Nanobody recognition of a loop surface on a RapZ C-terminal domain

A binding site made mostly of loops, with aromatic rings lying among polar and positively charged groups, poses a mixed chemical problem. A binder must shield the rings from water while replacing the hydrogen bonds that nearby polar groups give up. The target here is a RapZ C-terminal domain-containing protein from Acidobacteriota, and the binder is a nanobody. All structures and binding effects described are computed, and none has been measured experimentally.

Target sequence: MDTSDHSVHSLRKVLLERHSPRGEAAPLRIQVLSFGHKFGTPRDMELLFDVRHLPNPFFVNGLRELPGSDRRVVRYLKDQPEVEETLKRFDDLLQYLLPQYQREGKSYLTVGIGCTGGRHRSVMIASELAARLRRAGFDAHAVHRDLRKSTTARK

Starting nanobody: QVQLVESGGGPVEAGGSLRLSCAASGRISSAYVLAWFRQAPGKEREFLSVLTLDGSPFSIADSVKGRFTMSRDPAKITVYLQMNGLKPEDTAVYYCAAFDSRISEDIDSSDGYDDWGQGTQVTVSS

Modelled complex:
């Protein structure tokens, strides 16, 4: 049985490009996809950022079982100088690239954010990056591929 | 390279205590995690204990819970294993092991650890 989400994604992209009503480029839709490297790297991304250079909440007392969306994990990560620097650099790069993709008529773009388990660092970074892009006027949203995978028992 | 040196092993009577230490040196970052393992004669390496990055208890094997306590010197990358109520079945070579916590989350398998000490022998007489 063919269950590929790529088929739906690709068709949606084609339909958006064909139905730009006045010859203007369709608005660029940006997906910021968080994932865990231990579950394999997603294939259909335009950009991929590995954030395993950041401190890992998995080894912090009380944070292991919490998702990267939990305020306690977010606070821990935001207290690390390298996290804010990473977000700034990614945002700066995307602020440069995204208008150029829009001018070329690109309708859809996926930015991957990967950490080890896909539950902490990548989730927080993807959520925050999508929020910053939205505040800058882009149509961006976070999707968390591996957030609900409980992983240490299954190795 | 990271170098790990265990010390504090030796003979001890049943019911006695020992304190093991592991000094880490070389290219060490604050993300480096140290753990204790042991290997009894004829057995596979057994995970014993690991701390969180801030030095709090994170995981300890059931076989030694309540008797062994792991701790860390916050001023340097040195970890200790306080062993109380020692039994003859605690006789083993005790190893310190380490990995980069940013990359791996595999704490209870020897395969998850990149660096190992040479080990220190603990022998518990009855």
């Amino acid at each position: 049985m063919d269950t590929s989400d790529h088929s739906v994604h690709s068709l949606r992209k084609v339909l958006l490009e064909r139905h730009s009503p006045r010859g203007e480029a369709a608005p660029l839709r940006i997906q910021v996809l968080s994932f865990g490297h231990k579950f394999g790297t997603p294939r259909d991304m335009e950009l991929l950022f590995d954030v395993r250079h950041l401190p890992n909440p998995f080894f912090v007392n009380g944070l292991r079982e919490l998702p990267g969306s939990d305020r306690r994990v977010v606070r821990y990560l935001k207290d690390q100088p390298e996290v804010e620097e990473t977000l700034k650099r990614f945002d700066d790069l995307l602020q440069y690239l995204l208008p150029q993709y829009q001018r070329e008529g690109k309708s859809y773009l996926t930015v991957g954010i990967g950490c080890t388990g896909g539950r902490h660092r990548s989730v927080m970074i993807a959520s925050e990056l999508a929020a910053r892009l939205r505040r800058a006027g882009f149509d961006a949203h976070a999707v968390h591929r591996d957030l609900r995978k409980s992983t240490t028992a299954r190795k | 390279q990271v170098q790990l040196v265990e010390s504090g092993g030796g003979p001890v009577e049943a019911g006695g205590s020992l304190r093991l230490s592991c000094a880490a040196s070389g290219r060490i970052s604050s993300a480096y995690v140290l753990a204790w393992f042991r290997q009894a004669p004829g057995k596979e390496r057994e995970f014993l204990s690991v701390l969180t990055l801030d030095g709090s208890p994170f995981s300890i094997a059931d076989s030694v819970k309540g008797r062994f306590t792991m701790s860390r010197d916050p001023a340097k990358i040195t970890v200790y294993l306080q062993m109380n109520g020692l039994k003859p079945e605690d006789t083993a070579v005790y190893y310190c092991a380490a990995f980069d916590s940013r990359i791996s989350e595999d704490i209870d398998s020897s395969d998850g650890y990149d660096d190992w000490g040479q080990g220190t022998q603990v022998t518990v007489s009855s």

Numbering runs sequentially along each chain and follows no antibody convention. Substitutions always refer to the binder, whose recognition loops are CDR1, CDR2 and CDR3. Each design is made from the current lead, initially the starting nanobody, and compared with it.

The first design changes V to T at position 33 in CDR1, and S to G at 101 and I to V at 103 in CDR3. V33 and S101 rest against target F59, and I103 against target R52; the backbones of 101 and 103 hydrogen-bond to target N56 and T116, respectively. Predicted binding is greatly reduced, and no reliable complex emerges. Placing a hydroxyl beside the F59 ring may be costly, though the substitutions cannot be judged separately.

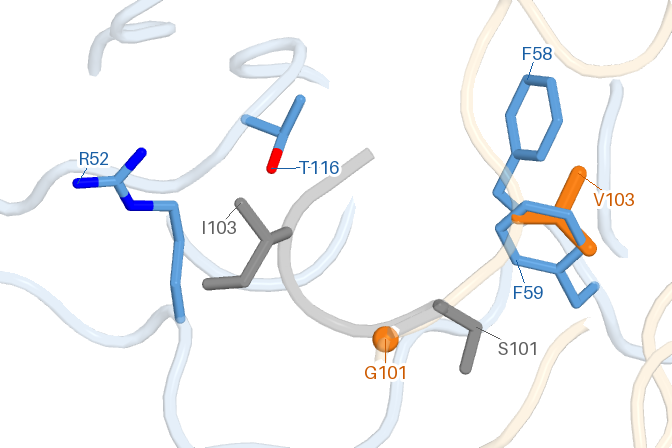
I to V at 103 and S to G at 101, overlaid on the lead's pose near target R52, F59 and T116, with old side chains gray, new ones orange and target residues blue. In every panel, a dashed line is a polar contact in that particular model; the text goes by what most predictions agree on, which may be fewer bonds.

Next come T to M at position 52 in CDR2, and E to D at 105 and D to P at 106 in CDR3. T52 touches target N61, E105 hydrogen-bonds to target N56 and lies against target F58 and T116, and D106 has no steady partner. The design badly underperforms in silico, with its placement uncertain. Aspartate may be too short to replace glutamate, and proline may distort the loop.

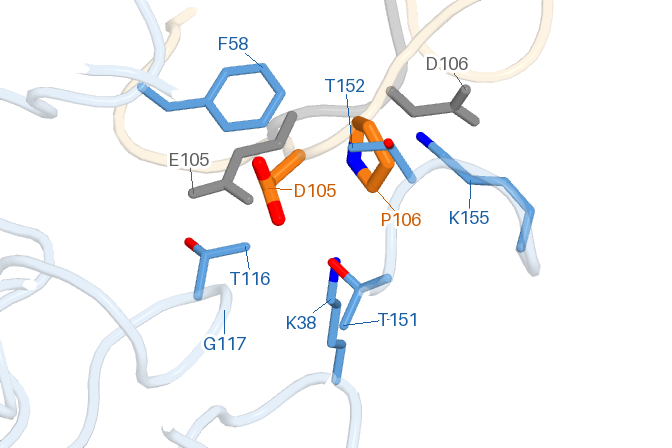
E to D at 105 and D to P at 106, overlaid near target K38, F58 and T116.

Another design combines L to I at position 53 in CDR2, S to H at 101 and I to R at 103. L53 meets target F59 through both its side chain and a backbone-to-backbone hydrogen bond, while S101 and I103 bond to target N56 and T116. By the model, it is far less likely to bind and has no dependable orientation. Histidine may crowd the loop, and arginine could be repelled by target R52.

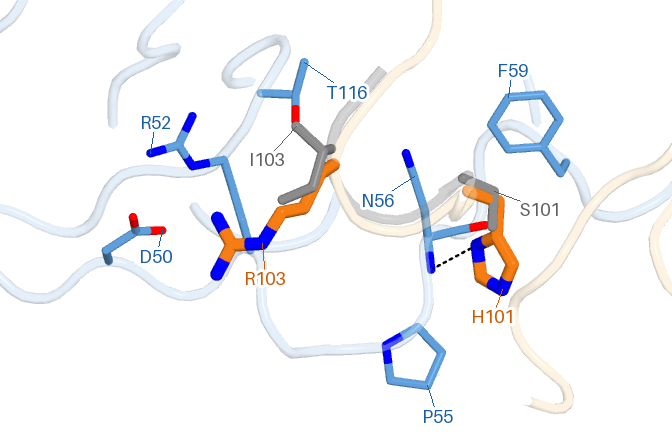
S to H at 101 and I to R at 103, near target R52, N56 and F59.

Aromatic residues enter CDR3 with R to W at position 102, E to Y at 105 and D to Y at 106. R102 lies along target H53 and L54, its backbone bonding to target T116 and R121; E105 bonds to target N56, and D106 lacks a stable contact. The combination is expected to reduce affinity sharply. No clear arrangement is found, perhaps because the rings are too bulky for this polar stretch.

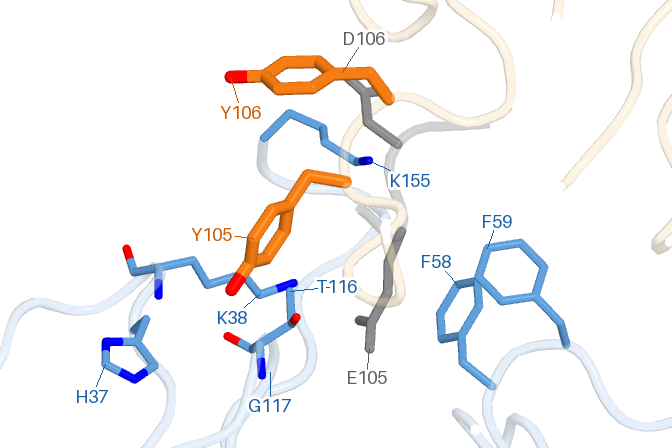
E to Y at 105 and D to Y at 106, overlaid near target K38, F58 and T116.

R to K at position 102 is then paired with E to M at 105, replacing the side chains that meet target H53 and L54, and target N56, F58 and T116, respectively. Predicted binding falls steeply, leaving the interface unresolved. Lysine keeps the charge but lacks arginine's flat guanidinium group, and methionine is a poor substitute for a hydrogen-bonding carboxylate; either could matter.

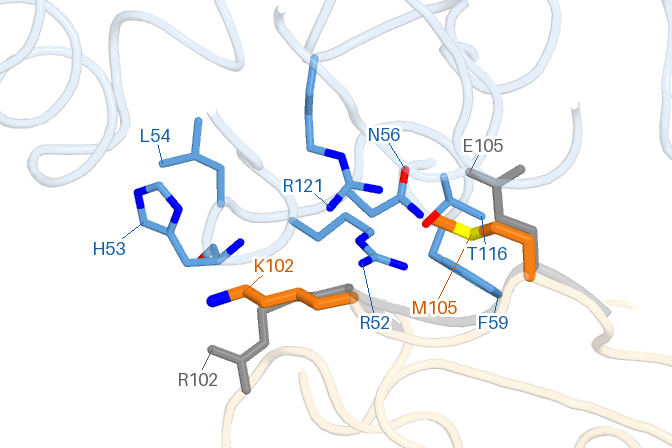
E to M at 105 and R to K at 102, overlaid near target H53, L54 and N56.

R to K at position 102 recurs with T to P at 52 and S to G at 104. R102 contacts target H53 and L54, T52 contacts target N61, and S104 only grazes target N56 and F59. This design falls far behind the current lead in silico and cannot be placed with confidence. Proline restricts a backbone and glycine loosens it, so either loop may lose its shape.

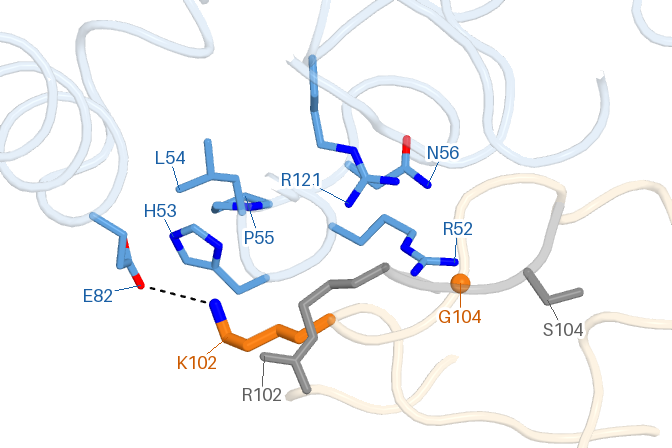
R to K at 102 and S to G at 104, near target H53, L54 and N56.

S to E at position 101 and E to Y at 105 alter two residues that hydrogen-bond to target N56. The model makes binding much less likely and offers no trustworthy complex. Moving the carboxylate along CDR3 may bury a charge beside target F59 while forfeiting the bond made from 105.

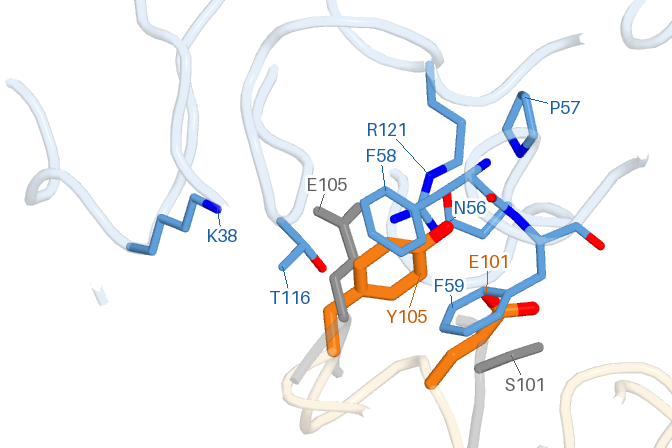
E to Y at 105 and S to E at 101, overlaid near target N56, F58 and F59.

With R to T at position 102 and E to S at 105, small hydroxyl-bearing residues replace those reaching target H53, L54 and N56. A large loss of affinity is expected, and the binding geometry is undetermined. Polarity alone may be insufficient without the length to reach these partners.

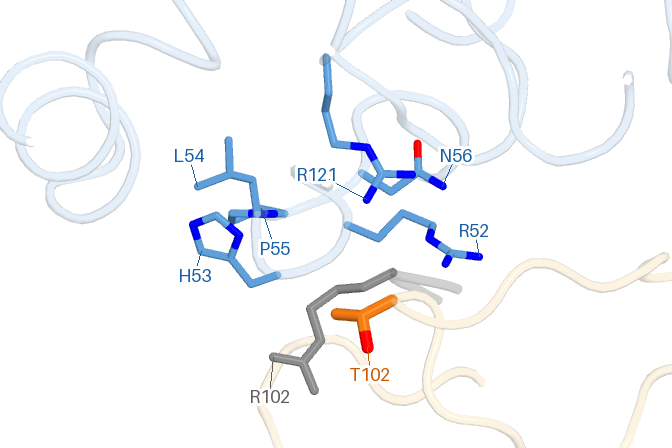
R to T at 102, overlaid near target H53, L54 and R121.

The next design joins S to E at position 101, beside target N56 and F59, to D to R at 106, which has no lasting contact. Predicted binding is much reduced, without a credible pose. Glutamate may fit poorly at 101, and the charge reversal could be unwelcome near this basic site.

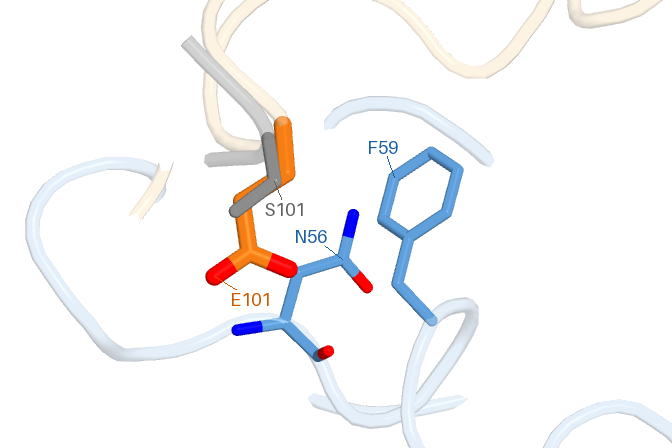
S to E at 101, beside target N56 and F59.

S to P at position 104 accompanies E to L at 105. S104 brushes target N56 and F59, whereas E105 hydrogen-bonds to N56. The pair underperforms heavily in silico and yields no settled interface. Leucine cannot make that side-chain bond, and proline may bend CDR3 unfavorably.

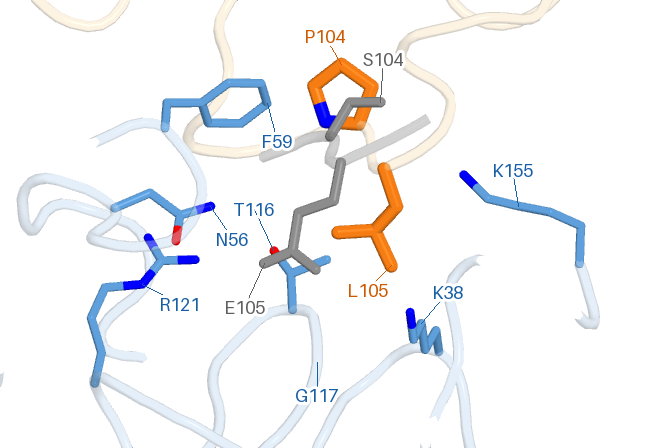
E to L at 105 and S to P at 104, overlaid near target K38, N56 and T116.

Another combination is L to T at position 53, F to Q at 58 in CDR2, and R to L at 102. Binder L53 touches target F59, binder F58 touches target F58, F59 and R64, and binder R102 touches target H53 and L54. Binding is far less likely by the model, which finds no convincing orientation. Disturbing both loops together may remove too much support.

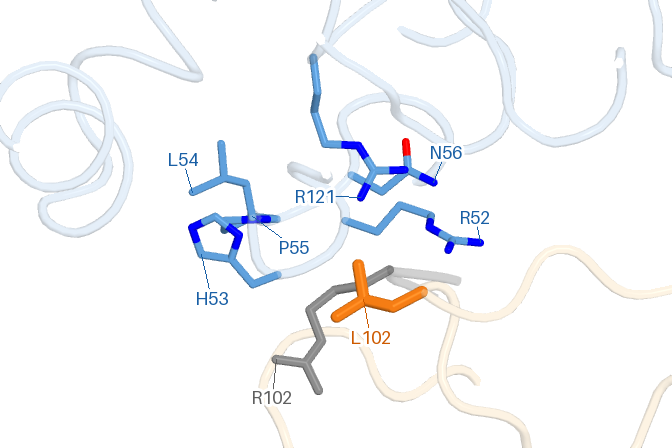
R to L at 102, overlaid near target H53, L54 and R121.

T to R at position 52 and I to V at 103 change the residues facing target N61 and R52, respectively. Predicted binding is reduced. Valine preserves the contact with target R52 and the backbone bond to target T116. The new arginine meets target F59 instead of N61, while binder L53 stops resting against F59 and binder F58 parts from target F58. The long, charged side chain may be displacing its neighbors, although valine could share the blame.

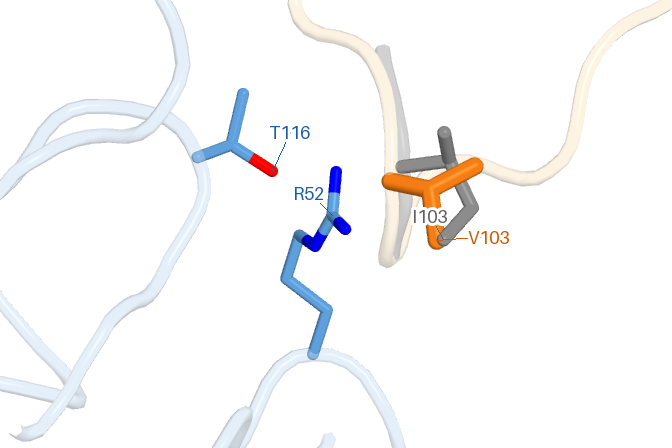
I to V at 103, beside target R52 and T116.

Tyrosines arrive through T to Y at position 52, next to target N61, and F to Y at 99, a CDR3 residue against target F59. The pair is expected to reduce affinity severely, and no firm placement results. A ring at 52 or an added hydroxyl at 99 may crowd the space around F59.

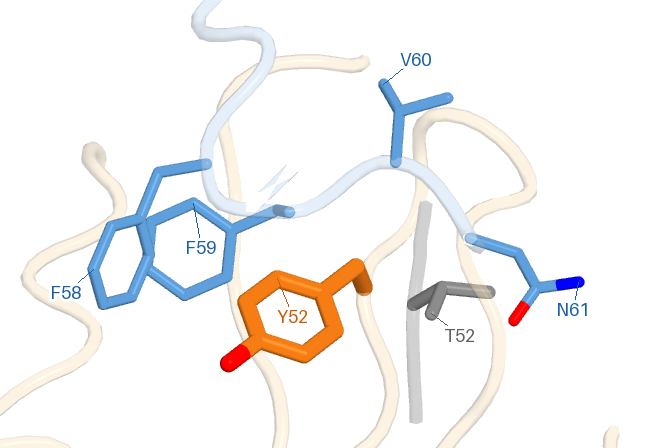
T to Y at 52, overlaid near target F59, V60 and N61.

The following design has I to T at position 28 in CDR1, T to L at 52 and S to T at 56 in CDR2. I28 makes no steady contact, T52 rests against target N61, and S56 just skims it. It outperforms the starting nanobody in silico and becomes the current lead, with all three substitutions retained. Leucine reaches target F59 as well as N61, while the contacts at 28 and 56 are unchanged. Added nonpolar cover for the ring is a plausible explanation, although leucine is never tested alone.

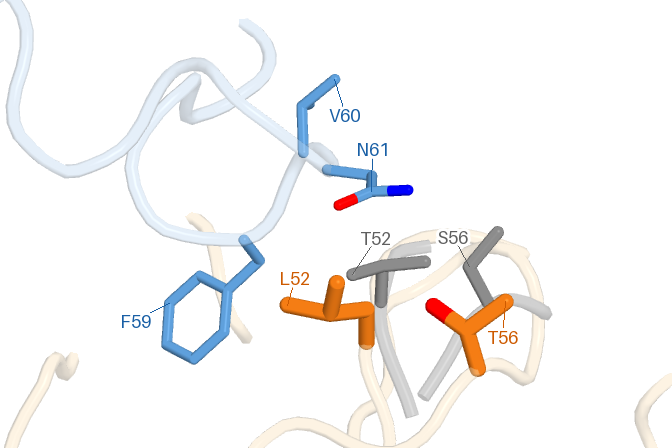
T to L at 52 and S to T at 56, near target F59, V60 and N61.

F to D at position 58 is then combined with S to G at 101. Binder F58 lies against target F58, F59 and R64, and S101 touches target F59 and bonds to target N56. Predicted binding is improved, so both substitutions pass into the current lead. Aspartate trades the ring's contacts for a salt bridge with target R64, which may suit this charged edge better. Glycine gives up the F59 contact but keeps the N56 bond, which needs only backbone. Their individual contributions remain unknown.

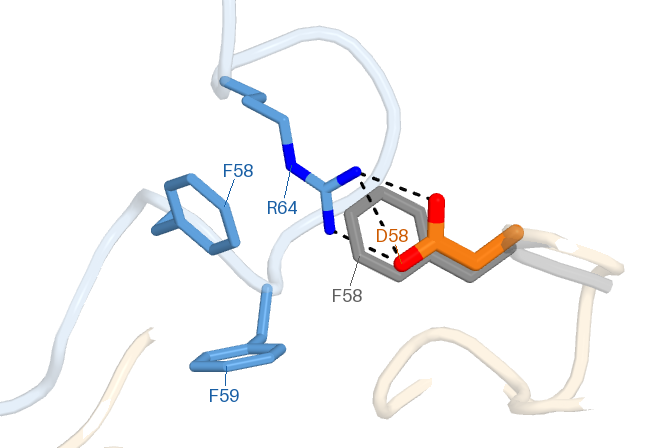
F to D at 58, near target F58, F59 and R64.

D to M at position 54, T to H at 56 and I to P at 103 follow. The two CDR2 residues have only glancing contact with target N61, while I103 meets target R52 and bonds to target T116. The design is much less likely to bind, by the model, and its pose is uncertain. Proline lacks a backbone amide hydrogen and may disrupt the T116 bond, though the CDR2 changes could also contribute.

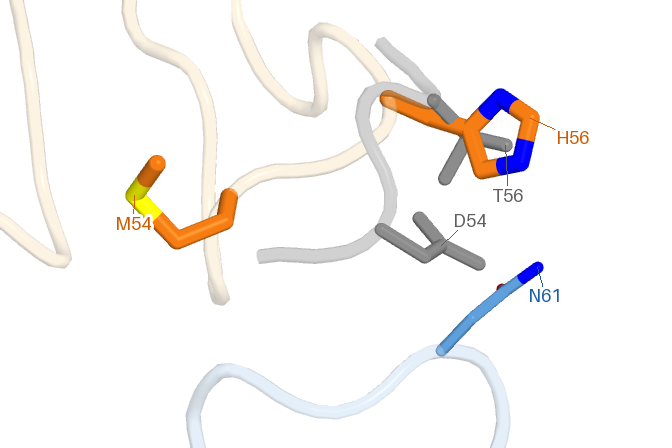
T to H at 56 and D to M at 54, overlaid near target N61.

G to Q at position 101 and I to N at 103 replace residues whose backbones bond to target N56 and T116. Expected affinity drops sharply. Glutamine keeps its backbone bond, adds one to the backbone of target N56, and touches target P55, N56 and F59. Asparagine, however, scarcely reaches target R52 and T116, and binder R102 also loses its backbone bond to T116. The new contacts apparently fail to offset the loosening of this anchor.

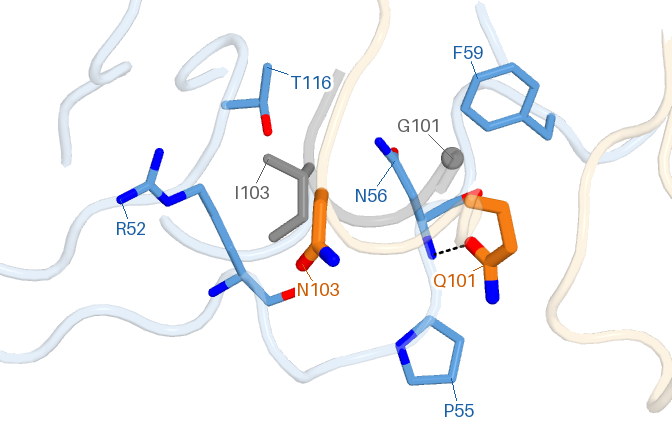
G to Q at 101 and I to N at 103, near target R52, N56, F59 and T116.

G to V at position 101 and I to G at 103 alter the same partners of target N56, R52 and T116. The design strongly underperforms in silico, with no reliable complex. A branched residue may crowd 101, while glycine leaves no side chain to meet target R52.

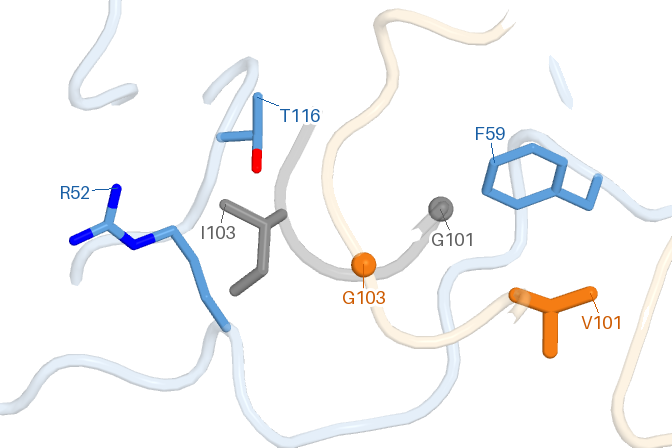
G to V at 101 and I to G at 103, near target R52, F59 and T116.

The best design overall carries I to T at position 28, T to L at 52, S to T at 56, F to D at 58 and S to G at 101. It is expected to bind better than the starting nanobody, and its interface is modelled with confidence.

Final nanobody: QVQLVESGGGPVEAGGSLRLSCAASGRTSSAYVLAWFRQAPGKEREFLSVLLLDGTPDSIADSVKGRFTMSRDPAKITVYLQMNGLKPEDTAVYYCAAFDGRISEDIDSSDGYDDWGQGTQVTVSS

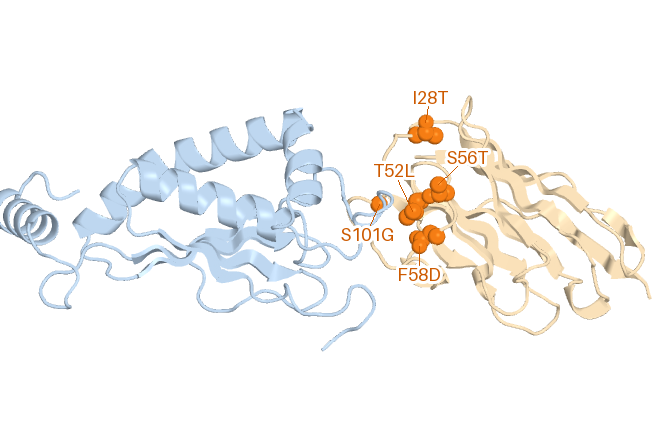
The final complex, with the target pale blue, the binder pale orange and substituted side chains as orange spheres.

The predictions favor a nonpolar enclosure for target F59, supplied by binder V33, L52, L53, F99 and I107 and secured by the backbone bond from L53. They favor acidic residues facing the basic rim: binder D58 pairs with target R64, and binder E105, in the final complex, pairs with target K38 while bonding to N56. In CDR3 they favor a small residue at 101, arginine at 102 and a branched hydrophobic residue at 103, whose backbones engage target N56, T116 and R121. Designs fare worse with large side chains at 101, arginine or tyrosine at 52, proline in these contact loops, or any tested replacement of R102 or E105. Because every substitution is made alongside others, these preferences remain inferences from combinations.